# Minibinder design against a Sphingomonadales RES domain-containing protein

Arginine is the most distinctive residue of this site on the RES domain-containing protein from Sphingomonadales, recurring along strands and loops beside a helical patch rich in leucine. All structures and outcomes here are model predictions, untested by experiment.

Target sequence: MAATLLRRINAGARLHRIHRKGHDAIFFGPLDEIPVGRFDAPDGSYKVLYAARSLETAFGETMVRLPTIPHITYSAVQSRLRSELVTTRALRLYPLLDAGVSAHGLSFTDLHGDVYAKTRAISRVIHETTSADGILYTSRFDNQRCVAIFDRAADAISLGARHDLIIGTGAAALLAGHFGKTIVEP

Starting binder, 66 residues: MTKEEARKEADEVYDLMKKGKITPKEAYIQMVGISLRTRFLDNTSDLDDYLEELKSKYLNEVIKNE

Predicted starting complex, target first:
């Protein structure tokens, strides 16, 4: 692996998560050893928390399942809460951006596709060979920045003042509109 | 765009919104645009936080006008 400068998110920065009602805003997953997320440990040896730098990006990652479906139901939105997380120290993140993507033999299709074997393998290499707190990458839905935070950096994340908030109808319409989607009744 | 240019543009959007020259929705959309154009820049944590705080203010204004 070529030497790569880690990217920094300062202490006191905000991150955004959208999560199911009844589930914690801060969650390093998965619950068992079966990987679910794109950067989860292939063997379950470490846990990962996913968040976005922007609320609209977090909305895309949770609500925009298929690009061809023009609707998001308000009941799906209402099943979720939005929470701000705050960094308690600087996060040092491995950048899977630009040249870093191609340097790992990944295409943008590999990074953003539905088959996670390659991204999970890269996650393990980063976790094993660097001191990074996590991975900085871009959302396939709006190309804005997302983070995958390793559980070894759990001390760096706390719940922000604005957490466990309902996404109201106006906010849902605005956020869905960012992705060209319409909010409909269930 | 540079970090400095992005901050200046964000300040101008905020100014226009506070003066009533653009709506909170228009201001939010413009901030999303700034976030996109700066997504690969290094050393932007303070800019990113500023943009997200402004977006939060605009979103709250949009909700109030429902």
């Amino acid at each position: 692996m070529a030497a790569t400068l880690l990217r920094r998110i300062n202490a006191g920065a905000r991150l955004h998560r959208i999560h199911r009602k009844g589930h914690d805003a801060i969650f390093f997953g998965p619950l068992d050893e079966i990987p679910v997320g794109r950067f989860d440990a292939p063997d379950g040896s470490y846990k990962v928390l996913y968040a976005a730098r922007s609320l609209e990006t977090a909305f895309g990652e949770t609500m925009v399942r298929l690009p061809t479906i023009p609707h998001i139901t308000y009941s799906a939105v209402q099943s979720r809460l939005r929470s701000e997380l705050v960094t308690t120290r600087a996060l040092r993140l491995y950048p899977l951006l630009d040249a870093g993507v191609s340097a790992h033999g990944l295409s943008f299709t590999d990074l953003h596709g539905d088959v996670y074997a390659k991204t999970r393998a890269i996650s393990r290499v980063i976790h094993e060979t660097t001191s990074a707190d996590g991975i900085l990458y871009t959302s396939r839905f709006d190309n804005q920045r997302c983070v995958a935070i390793f559980d070894r950096a759990a001390d760096a994340i706390s719940l922000g003042a604005r957490h466990d908030l309902i996404i109201g109808t106006g906010a849902a319409a605005l956020l869905a509109g960012h992705f060209g989607k319409t909010i409909v009744e269930p | 765009m540079t970090k400095e240019e992005a901050r200046k543009e964000a300040d101008e959007v905020y100014d226009l919104m506070k003066k009533g020259k653009i709506t909170p929705k228009e201001a939010y959309i413009q901030m999303v645009g700034i976030s996109l154009r700066t997504r690969f820049l290094d050393n932007t944590s303070d800019l990113d936080d500023y943009l997200e705080e402004l977006k939060s203010k605009y979103l709250n204004e949009v909700i109030k006008n429902e």

The binder initially meets the target through helix 2, helix 3, the loop between them and its C-terminus. Each design is made from the running best and compared with it. Substitutions are always in the binder, and target residues are marked as such.

Design 1. R to A at position 39 with N to D at position 60 ranks better and becomes the running best. In helix 2, R39 hydrogen-bonds to the backbone of target N143, whereas A39 rests against target Q144 and bonds through its own backbone to target R145. In helix 3, D60 adds a salt bridge to target R162. Either substitution could explain the gain.

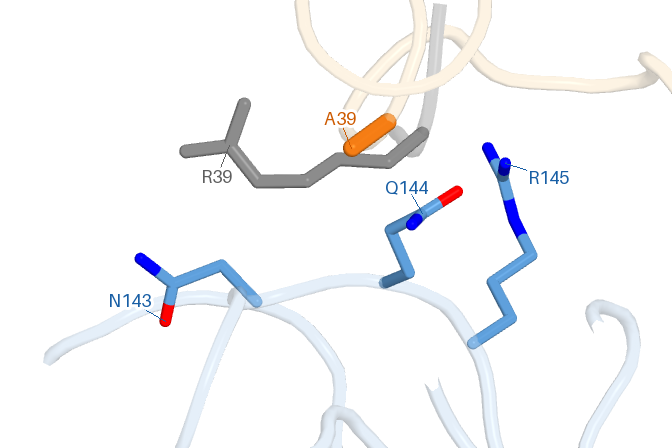
R to A at position 39 beside target N143, Q144 and R145, with the old side chain gray, the new one orange and target residues blue. Here and below, any dashes link polar atoms that lie close in one sampled model; the text counts only contacts that most of the models share.

Design 2. Y to F at position 28 with L to A at position 59 ranks far worse. F28 in helix 2 still lies against target L174 but lacks the hydroxyl that bonds to target E56. A59 in helix 3 loses leucine's light contact with target L55, A171 and L174. Both losses plausibly matter.

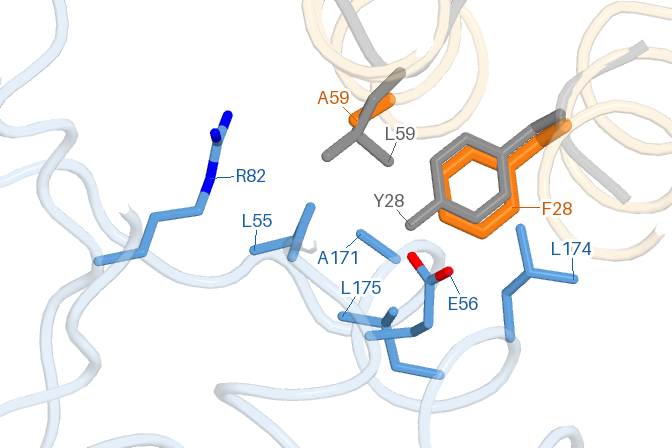
Y to F at position 28 and L to A at position 59, near target L55, E56, L174 and L175.

Design 3. A to L at position 39 with D to M at position 49 is inferior by the score. L39 keeps the backbone bond and adds contact with target N143. In helix 3, uncharged M49 lies against target G12 and A13 but gives up the salt bridge to target R53, a likely cost.

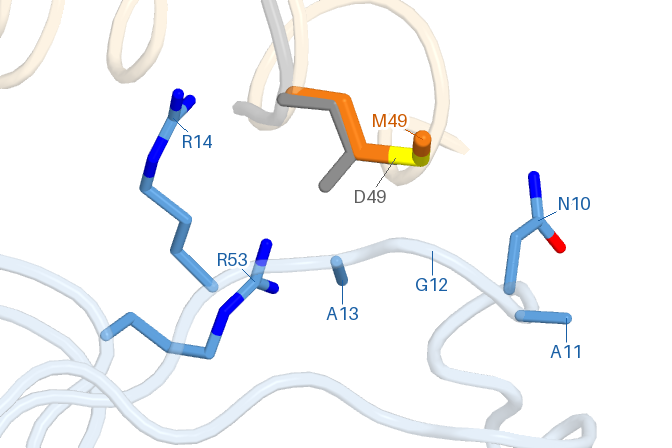
D to M at position 49, with target G12, A13 and R53.

Design 4. With T to K at position 38 and A to E at position 39, the design ranks worse. Neither residue at 38 makes steady contact. E39 only grazes target N143 and R145 and loses alanine's backbone bond, so an acid does not automatically profit from a nearby arginine.

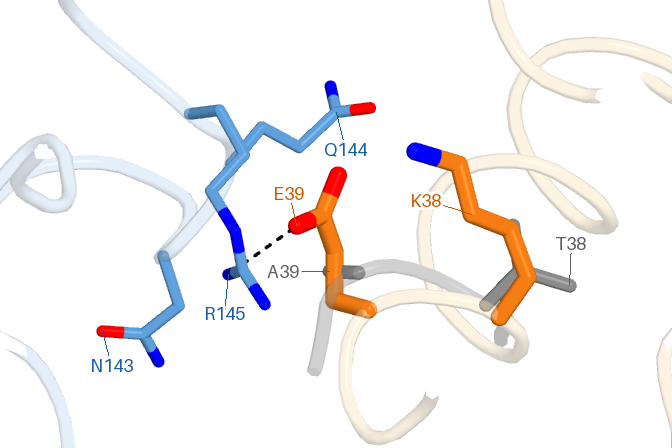
T to K at position 38 and A to E at position 39, near target N143, Q144 and R145.

Design 5. N to D at position 43 with L to F at position 59 is superior by the score, and both carry forward. Loop position 43 has no steady contact before or after. Where leucine only brushes the surface, F59 packs against target L55, R82, A171, L174 and L175. Filling this largely hydrophobic patch is the likelier explanation, though it is not isolated.

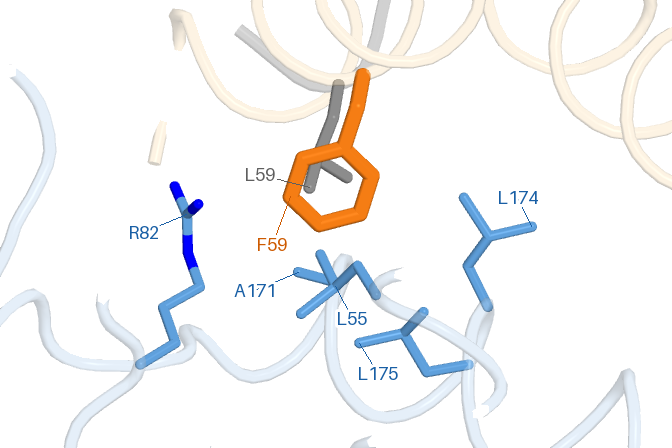
L to F at position 59, among target L55, R82, A171, L174 and L175.

Design 6. D to E at position 42 with D to N at position 60 leaves the ranking about level, and the running best stands. In the loop, the longer E42 preserves the salt bridge to target R7. N60 still touches target R162 without pairing charges, which suggests that this bridge is dispensable.

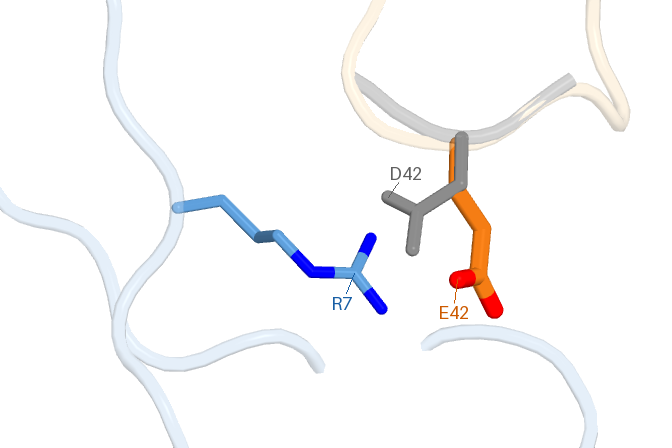
D to E at position 42, beside target R7.

Design 7. S to L at position 35 with D to N at position 46 ranks far worse. The binder can no longer be placed with confidence, so its new contacts are unknown. Previously, S35 in helix 2 grazes target Q144 and D46 in helix 3 hydrogen-bonds to target N10. Added bulk or lost charge could be responsible.

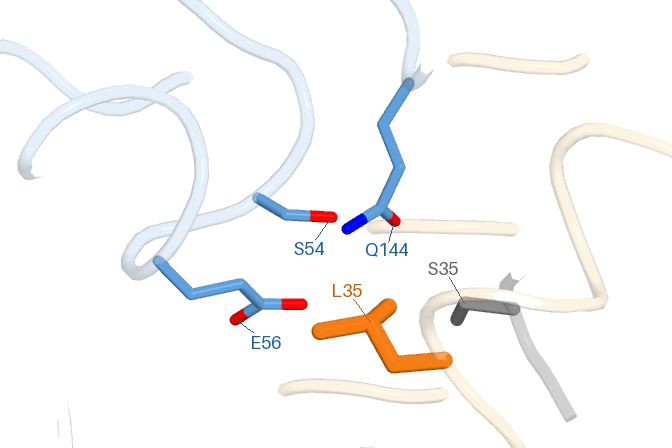
S to L at position 35, overlaid on the earlier pose near target S54, E56 and Q144.

Design 8. L to Y at position 54 with F to M at position 59 ranks better, giving a new running best. Position 54 in helix 3 makes no steady contact either way. Flexible M59 touches less than phenylalanine, keeping target L55 and L175. Meanwhile binder Y28 reaches target L175, and binder D42 and T44 gain hydrogen bonds to target R7 and R145 respectively. The binder may sit more comfortably overall, but the local contacts do not explain the gain.

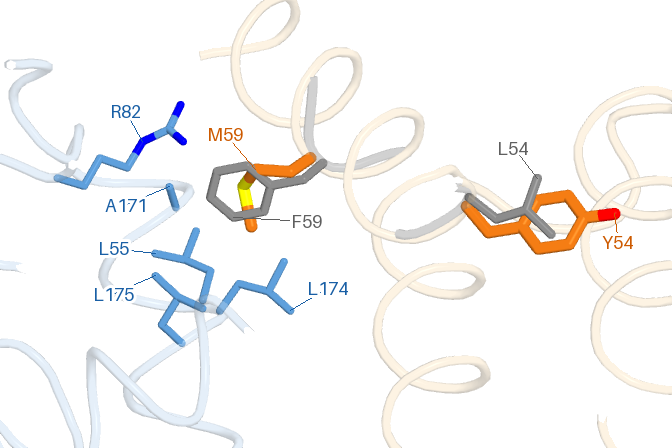
L to Y at position 54 and F to M at position 59, with target L55, R82, A171, L174 and L175.

Design 9. D to L at position 42 with D to Y at position 49 is far inferior by the score. No reliable pose emerges. The original aspartates pair with target R7 and R53 respectively, and neither replacement can form a salt bridge, so losing both anchors is a plausible cause.

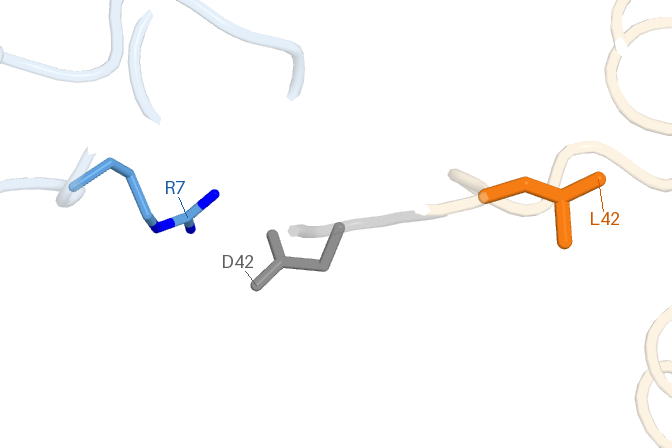
D to L at position 42, overlaid on the earlier pose beside target R7.

Design 10. The pairing of D to S at position 49 and E to R at position 66 ranks worse. S49 reduces the salt bridge with target R53 to a hydrogen bond. Terminal E66 bonds to the backbone of target G170 and A171, while R66 merely skims target G170. An acid probably suits the backbone amides exposed at the start of this helix.

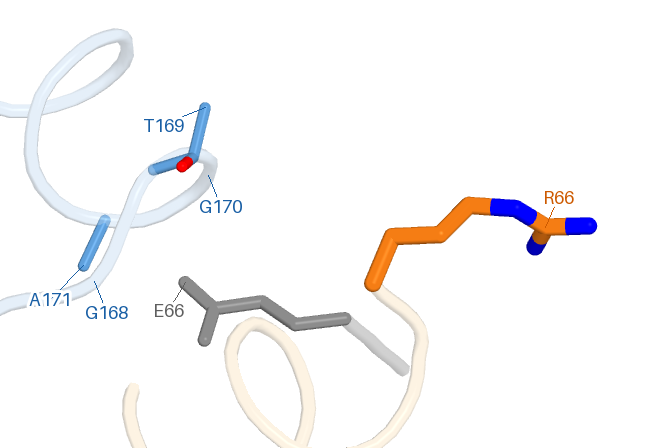
E to R at position 66, beside target G168, T169, G170 and A171.

Design 11. V to K at position 32 with A to L at position 39 ranks far worse. K32 in helix 2 keeps valine's contacts with target E56 and H178 and adds a hydrogen bond to the histidine, while L39 adds contact with target Q144. However, binder L41 and D42 lose their backbone bonds to target R145 and R7. The larger side chains may displace the loop.

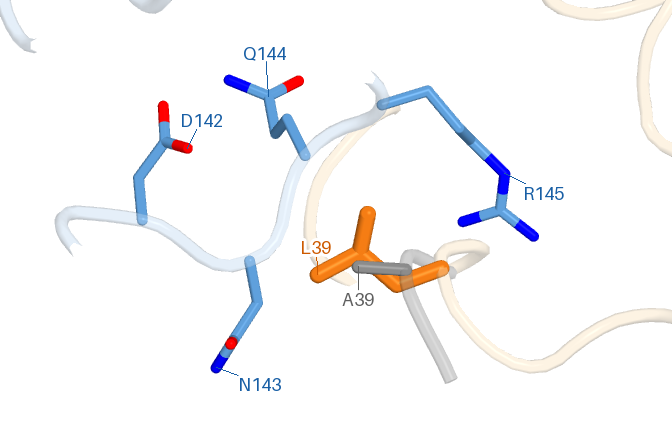
A to L at position 39, with target D142, N143, Q144 and R145.

Design 12. For E to P at position 52 with V to E at position 62, the ranking is far worse. The resulting pose is too uncertain to read. Beforehand, E52 forms a salt bridge with target R14 and a hydrogen bond with target H16, and V62 rests on target L174. Proline may disrupt helix 3, and glutamate is a poor partner for leucine.

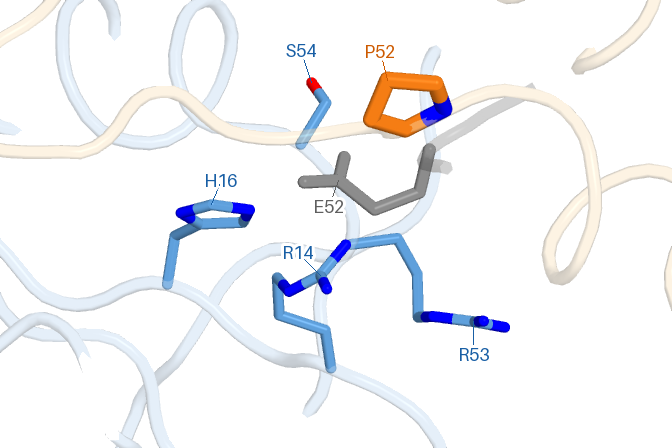
E to P at position 52, overlaid on the earlier pose near target R14, H16, R53 and S54.

Design 13. D to A at position 43 with S to A at position 56 is inferior by the score. Position 43 exchanges contact with target R7 for a backbone bond to target R145, while binder L41 and D42 lose their backbone bonds. In helix 3, A56 cannot keep serine's hydrogen bond to target R162. Either disturbance could account for the drop.

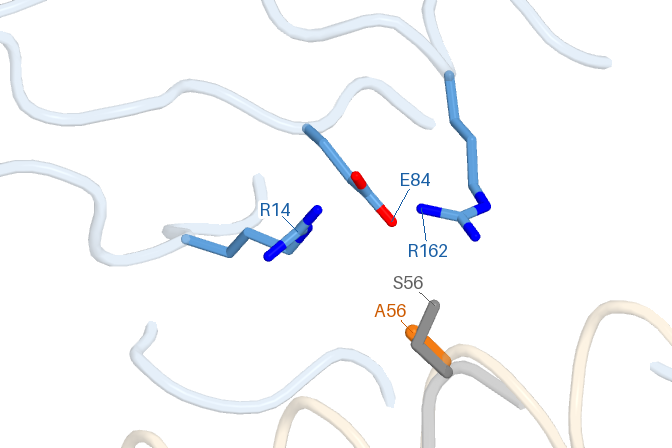
S to A at position 56, near target R14, E84 and R162.

Design 14. E to L at position 52 with I to L at position 63 ranks far worse. L52 abandons target R14 and H16 for target R53 and S54. Further along helix 3, L63 packs more closely against target R82 and A171. Losing glutamate's polar bonds seems to outweigh both that packing and any relief from repulsion by nearby target E84.

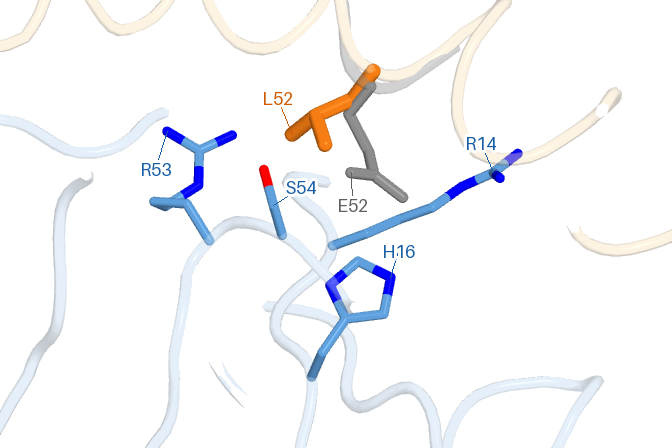
E to L at position 52, with target R14, H16, R53 and S54.

Design 15. V to I at position 32 with F to Y at position 40 ranks about the same and is not kept. I32 meets target E56 and H178 just as valine does. Loop residue F40 only brushes target N143 and Y40 has no steady contact, so little seems at stake there.

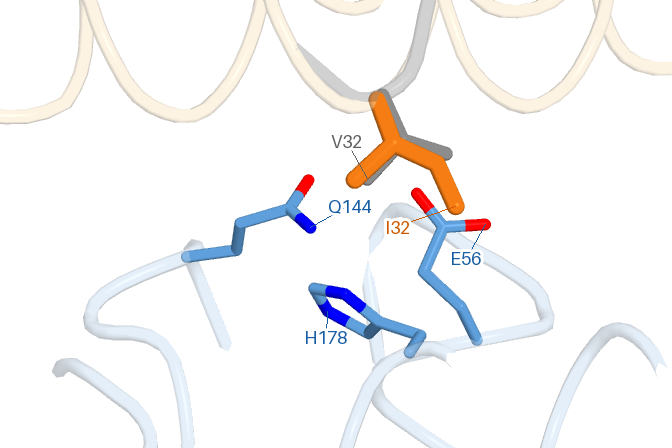
V to I at position 32, near target E56, Q144 and H178.

Design 16. V to R at position 32 with D to E at position 49 is far inferior by the score. Like lysine, R32 hydrogen-bonds to target H178, and binder L41 again loses its backbone bond to target R145. E49 keeps its charge but switches from target R53 to R14, suggesting that reach matters too.

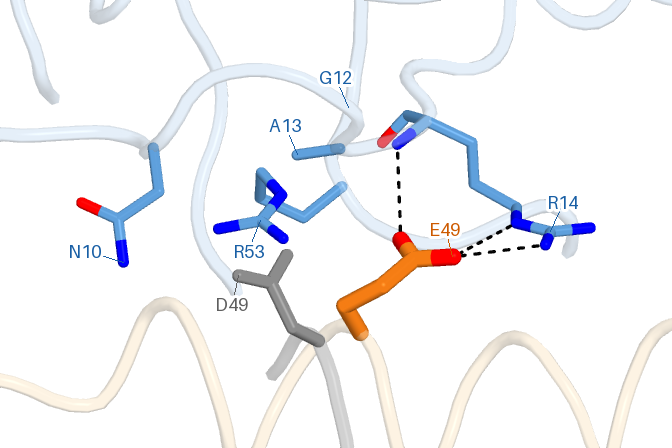
D to E at position 49, with target A13, R14 and R53.

The overall best is design 8, which ranks far better than the start and has a confidently predicted interface. It carries A39, D43, Y54, M59 and D60.

Final sequence: MTKEEARKEADEVYDLMKKGKITPKEAYIQMVGISLRTAFLDDTSDLDDYLEEYKSKYMDEVIKNE

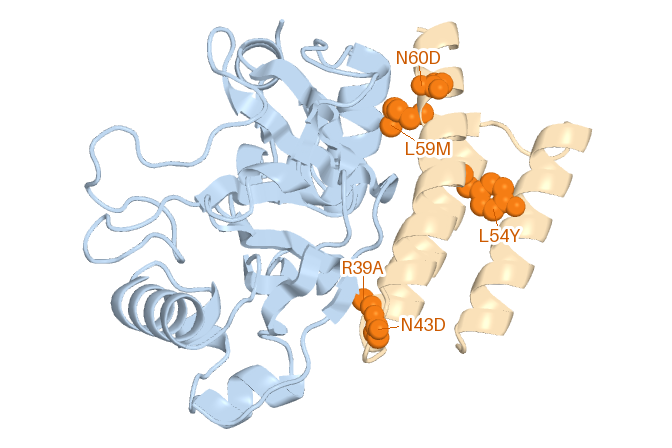
The final complex, with the target pale blue, the binder pale orange and side chains that differ from the start as orange spheres.

## What the predictions favor

Because substitutions come in pairs, these preferences are inferences. The predictions favor acids facing the target's arginines: D or E at binder position 42 for target R7, D at 49 for target R53, and E at 52 for target R14 and H16. They also favor keeping the binder's hydrogen-bonding D46, S56 and E66, while the charge at 60 appears optional.

Against the target's leucine patch, the favored binder residues are M or F at 59, V at 62, and Y at 28, whose hydroxyl also reaches target E56. Compact side chains suit helix 2, with V or I at 32 and A at 39, where the backbone bonds to target R145.

The predictions argue against long basic residues at binder position 32, larger residues at 39, alanine at 59, proline at 52, and hydrophobic replacements for the acids at 42, 49 and 52. An added contact is often a poor trade when the loop's backbone bonds to the target are lost.